Student: What is the target, and where does the binder sit?

Tutor: It is a DUF1292 domain-containing protein from Pseudomonadota. The site is a largely hydrophobic surface of strands bordered by acidic loops, and the binder is a 94-residue minibinder. All structures and binding effects here are inferred by computation, not measured.

Student: The target sequence is: MNDNDKFDAFDFIINEEDEVMLLLYAREGEAKDAVIEIDAGNRSAVLYRNEEDGVVIDRIPDDAFDSLQDADSLMVCELSREEKEEDVEIVRAYEADIVL

The starting binder is: PPPLKEPLFLHVKYDGVEYSEEAKDEEEAEKIIDYLIKVFKDQKDIPKSKEVPVEIRLENSNGKTLANVEGETEAREIPNLLKAVIFLLRLRLQ

Here is the predicted structure of the unmutated complex.
């Protein structure tokens, strides 16, 4: 299997209105009280989907990082891995509170 | 990526209420979805914290599903699901 996916675990999408969405492949468990803790010095983060699951984001792209400086929350979309490239299934979408 | 120039079909079901819309192209589909986002954000008829069954599907004229949502979510998150459909529609055109 060729791993030519555009993202391995997560990706940041910015729309024409400069709104930012974080994409990731769906993980087990529902999101609850989601928080993203940003390390501004390293431009990295940990997304806590719930109390038990933290997702490491090793690099926030510069444009996404700039947009996030003024935001209180980040929209997160979890996608199913089960579908081929013809279909994309959104498993859940939620907001994560941004914390320093 | 260039916007799709073919008819798209939007299907939305929430808490048992169904909507279907045909858009002539991607631009119109995005405008329809933006309108629905505004409707749900106004929240006059939707309980804000109630979890509801949601289905959102966007298809092309050949019946191919371009984006699909199926699950339960708090009603206040429906605008986020609709936005995700727009983001993903744009991503898939690449």
């Amino acid at each position: 299997m060729n791993d030519n996916d555009k993202f391995d675990a997560f990706d940041f999408i910015i729309n024409e209105e400069d709104e930012v969405m974080l994409l990731l492949y769906a993980r087990e468990g529902e999101a609850k009280d989601a928080v993203i803790e940003i390390d501004a010095g390293n431009r990295s983060a940990v997304l806590y989907r719930n109390e038990e699951d933290g997702v490491v984001i090793d690099r926030i792209p510069d444009d996404a990082f700039d947009s996030l400086q003024d935001a209180d929350s980040l929209m997160v979309c979890e996608l199913s891995r089960e579908e081929k490239e013809e279909d994309v299934e959104i498993v859940r979408a939620y907001e994560a509170d941004i914390v320093l | 990526p260039p916007p799709l120039k073919e008819p798209l079909f939007l299907h939305v079901k929430y808490d048992g209420v169904e909507y279907s819309e045909e858009a002539k192209d991607e631009e119109e589909a995005e405008k329809i979805i933006d309108y629905l986002i505004k409707v749900f954000k106004d929240q006059k008829d939707i309980p804000k914290s109630k979890e509801v069954p949601v289905e959102i599907r966007l298809e092309n004229s050949n019946g191919k599903t371009l984006a699909n949502v199926e699950g339960e979510t708090e009603a206040r998150e429906i605008p986020n699901l609709l936005k995700a459909v727009i983001f993903l529609l744009r991503l898939r055109l690449q």

How do they meet?

Tutor: On the binder's second helix, Phe87 rests against target Ile13, Asn15, Glu19 and Met21, Ala84 against Cys77, and Leu88 against Leu23, Leu79 and Ile90. On its fourth strand, Asn68 forms backbone hydrogen bonds with target Val88 and Ile90. This design is the current lead, against which binder swaps are judged until something does better.

Student: What does K64Y+E77I do?

Tutor: It is expected to hurt greatly. In the lead, the binder's loop residue Lys64 lies against target Glu86, while Glu77 on the helix grazes target Ala93 and Tyr94. The variant has no reliable placement, which these modest contacts hardly explain.

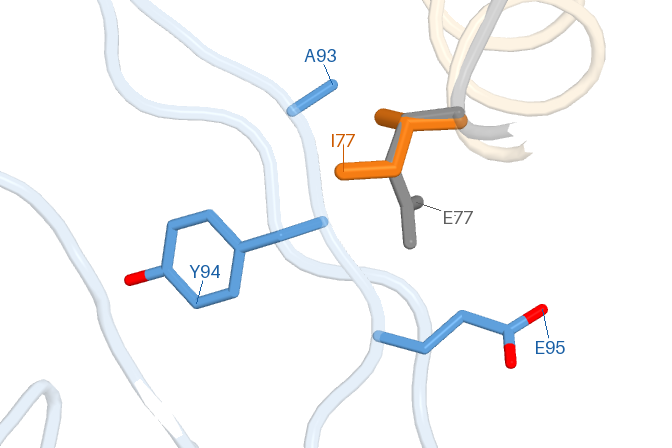
E77I is overlaid on the lead's pose near Ala93, Tyr94 and Glu95, with the old side chain gray, the new one orange and target residues blue. These views use one predicted model apiece and draw its polar contacts as dashes; the text follows the consensus of the predictions, so the two can differ.

Student: And F87A+L88R?

Tutor: This design is predicted to bind far worse, with no dependable pose. Alanine removes the ring lying on target Ile13 and Met21, while arginine brings charge to the hydrophobic patch around target Leu79. Either could be responsible.

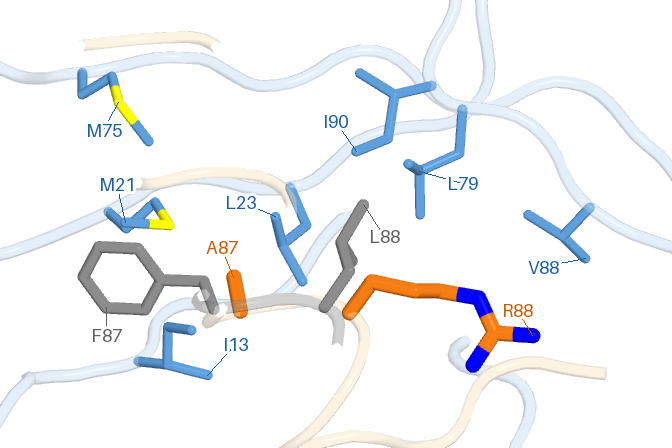
F87A+L88R is shown with target Ile13, Met21, Leu23, Leu79 and Ile90.

Student: How about F87V+R92L?

Tutor: The pair is expected to reduce affinity sharply, and its placement is uncertain. Binder Arg92 sits in a loop without lasting target contact, so suspicion falls on valine, which lacks phenylalanine's reach and suits a helix less well.

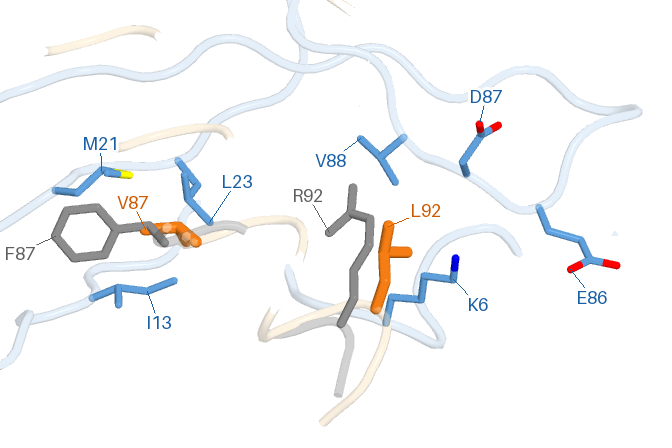
F87V+R92L appears with target Lys6, Ile13, Met21 and Val88.

Student: What happens with K64E+F87A?

Tutor: It is predicted to bind worse. Of the ring's target partners, Ala87 keeps only Met21. Binder Glu64 loses touch with target Glu86, perhaps because like charges repel.

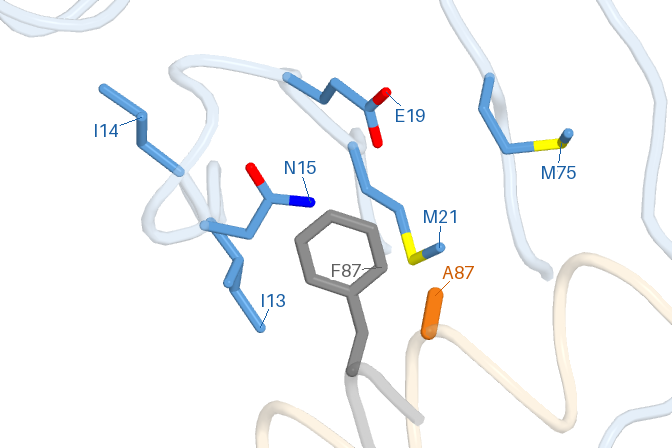
F87A is shown among target Ile13, Asn15, Glu19 and Met21.

Student: And L81A+F87Y?

Tutor: These swaps are expected to hurt badly, leaving no clear pose. Alanine shortens a helix residue that brushes target Ile90, Arg92 and Ala93. Tyrosine adds a hydroxyl, which may find neither room nor a partner where Phe87 sits.

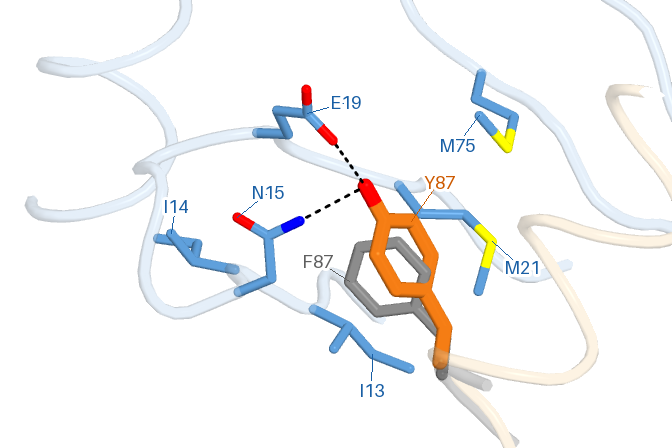
F87Y is drawn beside target Ile13, Asn15, Glu19 and Met21.

Student: What about V69E+L88V?

Tutor: Much worse binding is predicted. Binder Val69, on the fourth strand, and Leu88 both touch target Ile90 in the lead. The new arrangement is uncertain, but adding charge while shortening leucine plausibly disrupts that hydrophobic cluster.

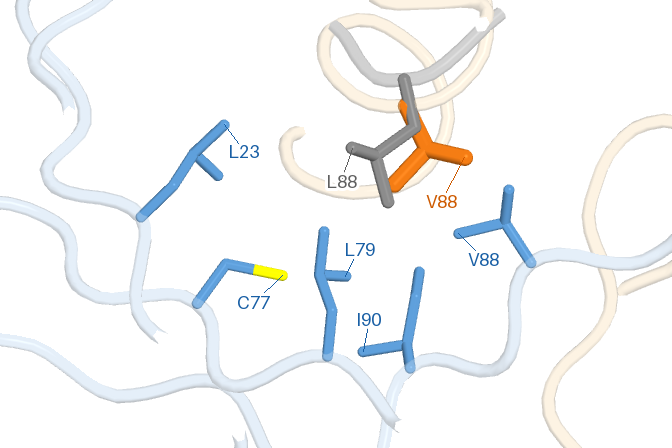
L88V is shown with target Leu23, Leu79 and Ile90.

Student: How does L66F+N80Y fare?

Tutor: It is expected to enhance affinity, and it becomes the current lead. On the helix, Tyr80 keeps asparagine's contacts with target Met75 and Ala93, reaches Tyr94 and Glu95, and hydrogen-bonds to Glu95. On the strand, Phe66 only grazes target Val88, as leucine does, and binder Lys64 loosens from target Glu86. Tyrosine's broad ring and polar tip probably supply the gain, though neither swap is tested alone.

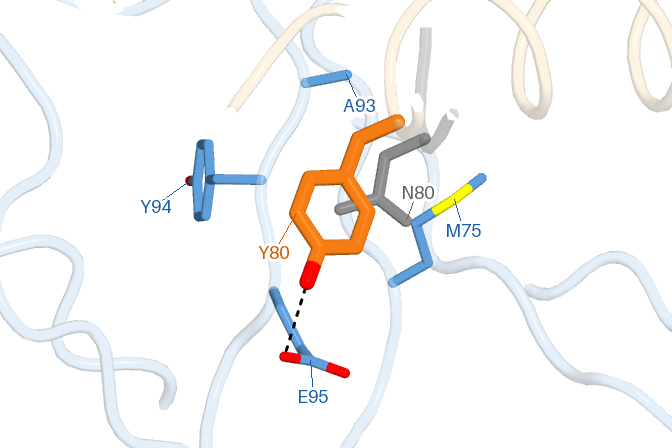
N80Y appears with target Met75, Ala93, Tyr94 and Glu95.

Student: What does A84G+F87Y do to that lead?

Tutor: It is expected to reduce affinity greatly. Gly84 merely skims target Cys77, and glycine may loosen the helix. Tyr87 keeps target Met21 and Met75 but loses Ile13, Asn15 and Glu19. Target Glu19 trades its salt bridge from binder Lys83 to Arg90, while binder Tyr80 loses its hydrogen bond and Leu81 its contact with target Ala93.

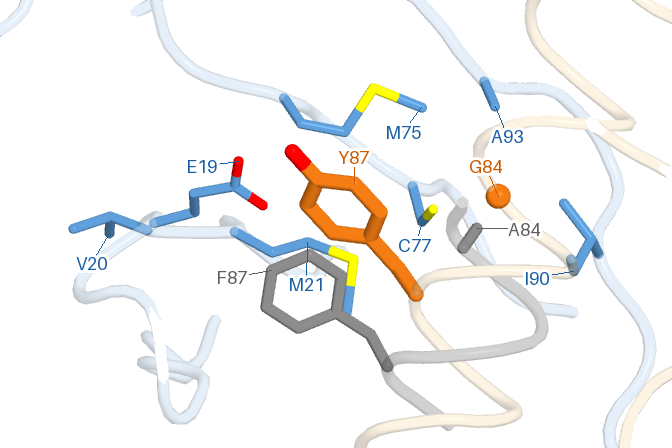
A84G+F87Y is shown with target Glu19, Met21, Met75 and Cys77.

Student: And K64Y+A84Y?

Tutor: That design is predicted to bind far worse and cannot be placed reliably. Binder Lys64 now only brushes target Glu86, whereas Ala84 fits against target Cys77. A bulky ring in that methyl group's place probably pushes the helix away.

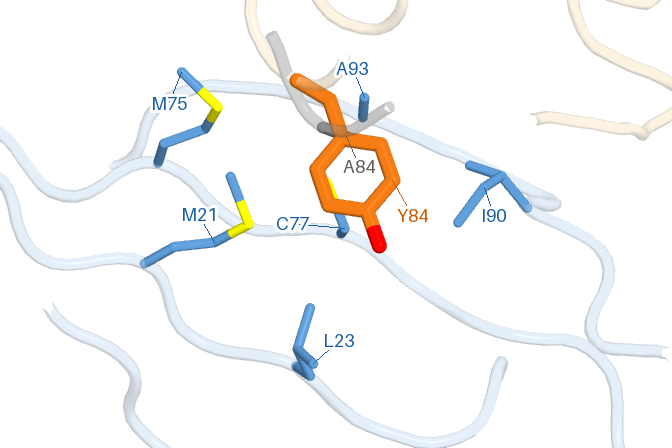
A84Y is drawn near target Met21, Met75 and Cys77.

Student: What about L81P+L93A?

Tutor: It is expected to hurt severely, with no settled pose. The lead's Leu81 lies against target Arg92 and Ala93, and proline likely distorts the helix there. Alanine also trims a binder loop residue that lightly touches target Phe7, Leu79 and Val88.

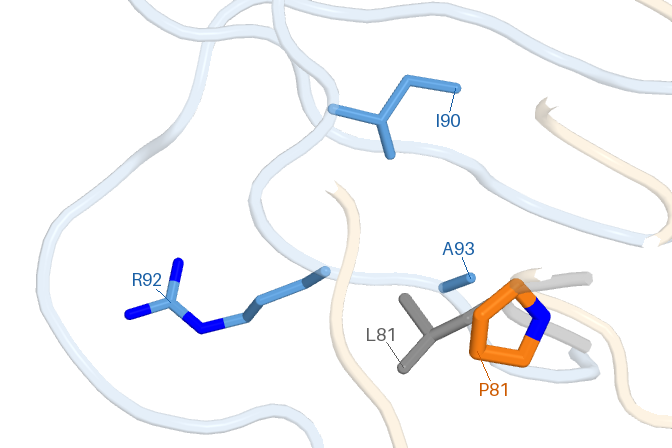
L81P is shown beside target Ile90, Arg92 and Ala93.

Student: And L81E+A84L?

Tutor: Binding is predicted to be far worse, and the new contacts are uncertain. Glutamate could in principle pair with target Arg92, but it sacrifices Leu81's hydrophobic surface. Leucine at 84 may also crowd target Cys77.

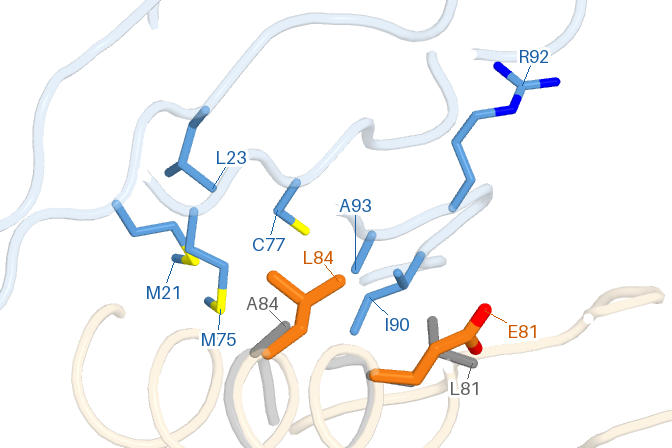
L81E+A84L is overlaid on the lead's pose near target Cys77, Arg92 and Ala93.

Student: How does T65W+F87Y do?

Tutor: It is expected to reduce affinity steeply, and no trustworthy pose emerges. Binder Thr65, in a loop, just skims target Glu86, Asp87 and Val88. Tryptophan may be too large there, or the added hydroxyl at 87 may disturb the ring's fit around target Met21.

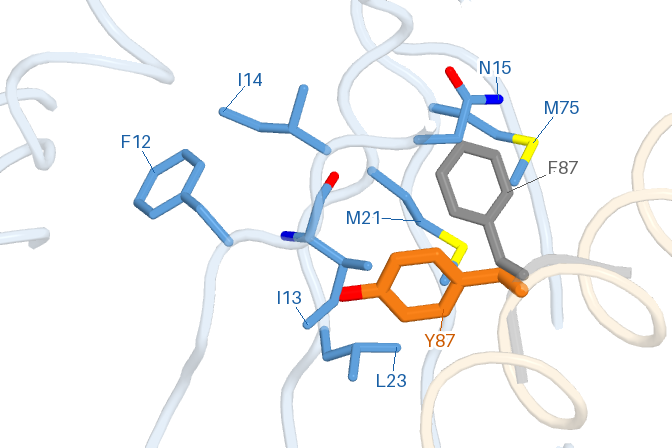
F87Y is laid onto the lead's pose by target Ile13, Asn15, Met21 and Met75.

Student: What of K83G+F87M?

Tutor: This pair is expected to hurt a great deal. Glycine removes the helix's salt bridge from Lys83 to target Glu19, along with most of that residue's contact with Met75. Met87 touches target Ile13, Ile14, Asn15 and Met21 but loses Glu19 and Met75, and binder Tyr80 slips off target Tyr94. A flexible chain may be a poor substitute for a flat ring.

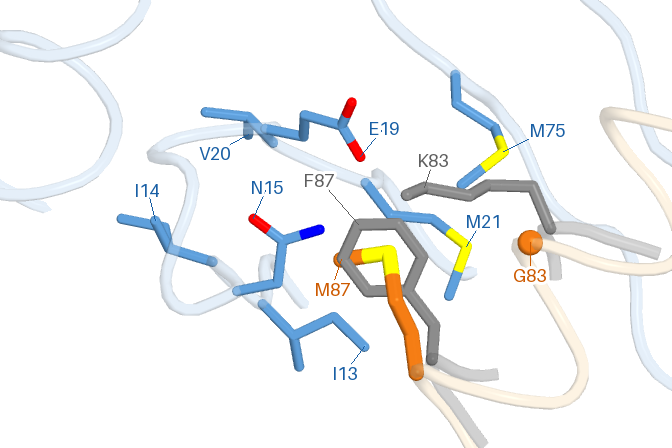
K83G+F87M appears with target Ile13, Glu19, Met21 and Met75.

Student: And F66V+L93W?

Tutor: It is predicted to bind much worse, with its placement unresolved. Binder Phe66 and Leu93 both graze target Val88, and Leu93 also brushes Phe7 and Leu79. Such light contacts do not explain the loss.

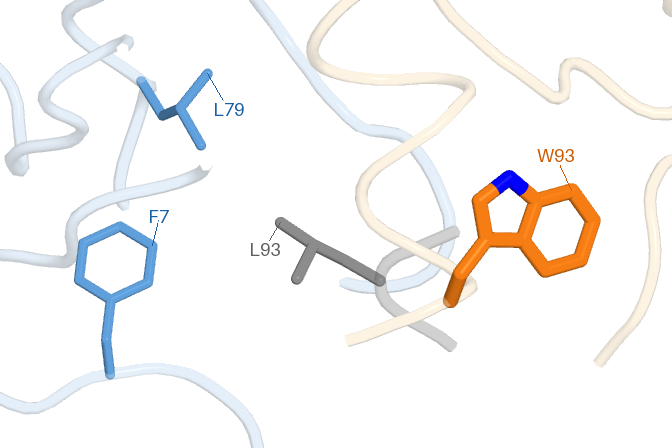
L93W is overlaid on the lead's pose near target Phe7 and Leu79.

Student: What does N68S+V69S do?

Tutor: It is expected to help, making this the current lead. Ser68 keeps the backbone bonds to target Val88 and Ile90, though it gives up asparagine's contact and hydrogen bond with Glu89. Ser69 still touches target Ile90 and adds a hydrogen bond to its backbone, which may secure the strand pairing.

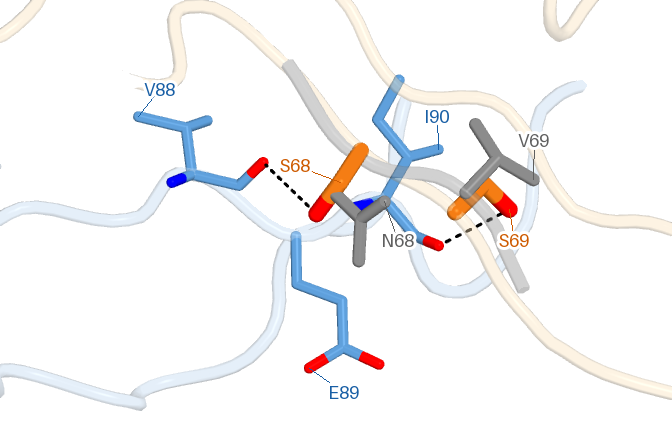
N68S+V69S is shown along target Val88, Glu89 and Ile90.

Student: And F87L+L88K?

Tutor: Far worse binding is predicted, without a dependable pose. Leucine removes the aromatic face against target Ile13 and Met21, while lysine puts charge where Leu88 now meets target Val88 and Ile90. Both plausibly weaken hydrophobic packing.

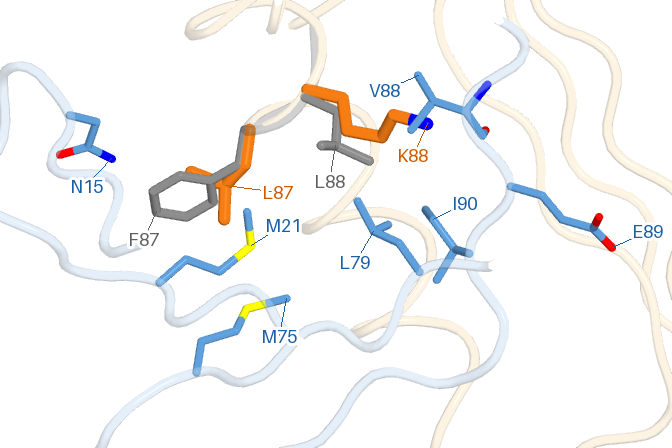
F87L+L88K is laid onto the lead's pose near target Asn15, Met21, Val88 and Ile90.

Student: Which design is best overall?

Tutor: The one carrying L66F+N68S+V69S+N80Y, which is predicted to bind far better than the start. Its sequence is: PPPLKEPLFLHVKYDGVEYSEEAKDEEEAEKIIDYLIKVFKDQKDIPKSKEVPVEIRLENSNGKTFASSEGETEAREIPYLLKAVIFLLRLRLQ

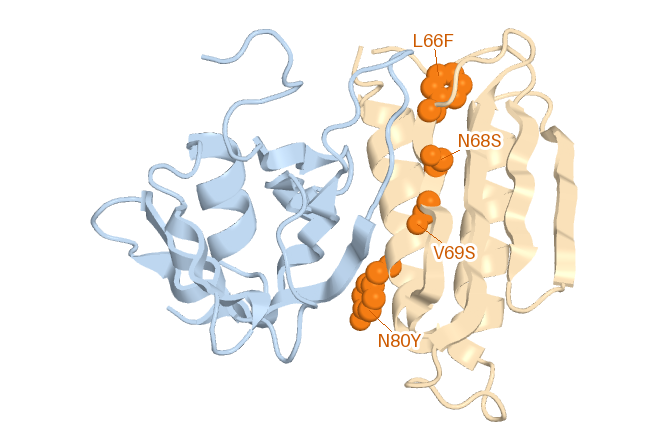
The whole final complex shows the target in pale blue and the binder in pale orange, with side chains that differ from the start as orange spheres.

Student: So what does this target want from a binder?

Tutor: The predictions favor a closely fitted helix beside a paired strand. On the helix, they favor phenylalanine at 87 against target Ile13 and Met21, a small alanine at 84 against Cys77, and leucines at 81 and 88. Around that core, binder Tyr80 hydrogen-bonds to target Glu95, while binder Lys83 and Arg90 form salt bridges with target Glu19 and Glu17. On the strand, they favor serines at 68 and 69, bonding to the target backbone around Ile90.

They disfavor designs that replace Phe87, enlarge or remove Ala84's side chain, shorten or charge those leucines, or put glycine or proline in the helix. Because the swaps come in pairs, each single-position preference remains an inference.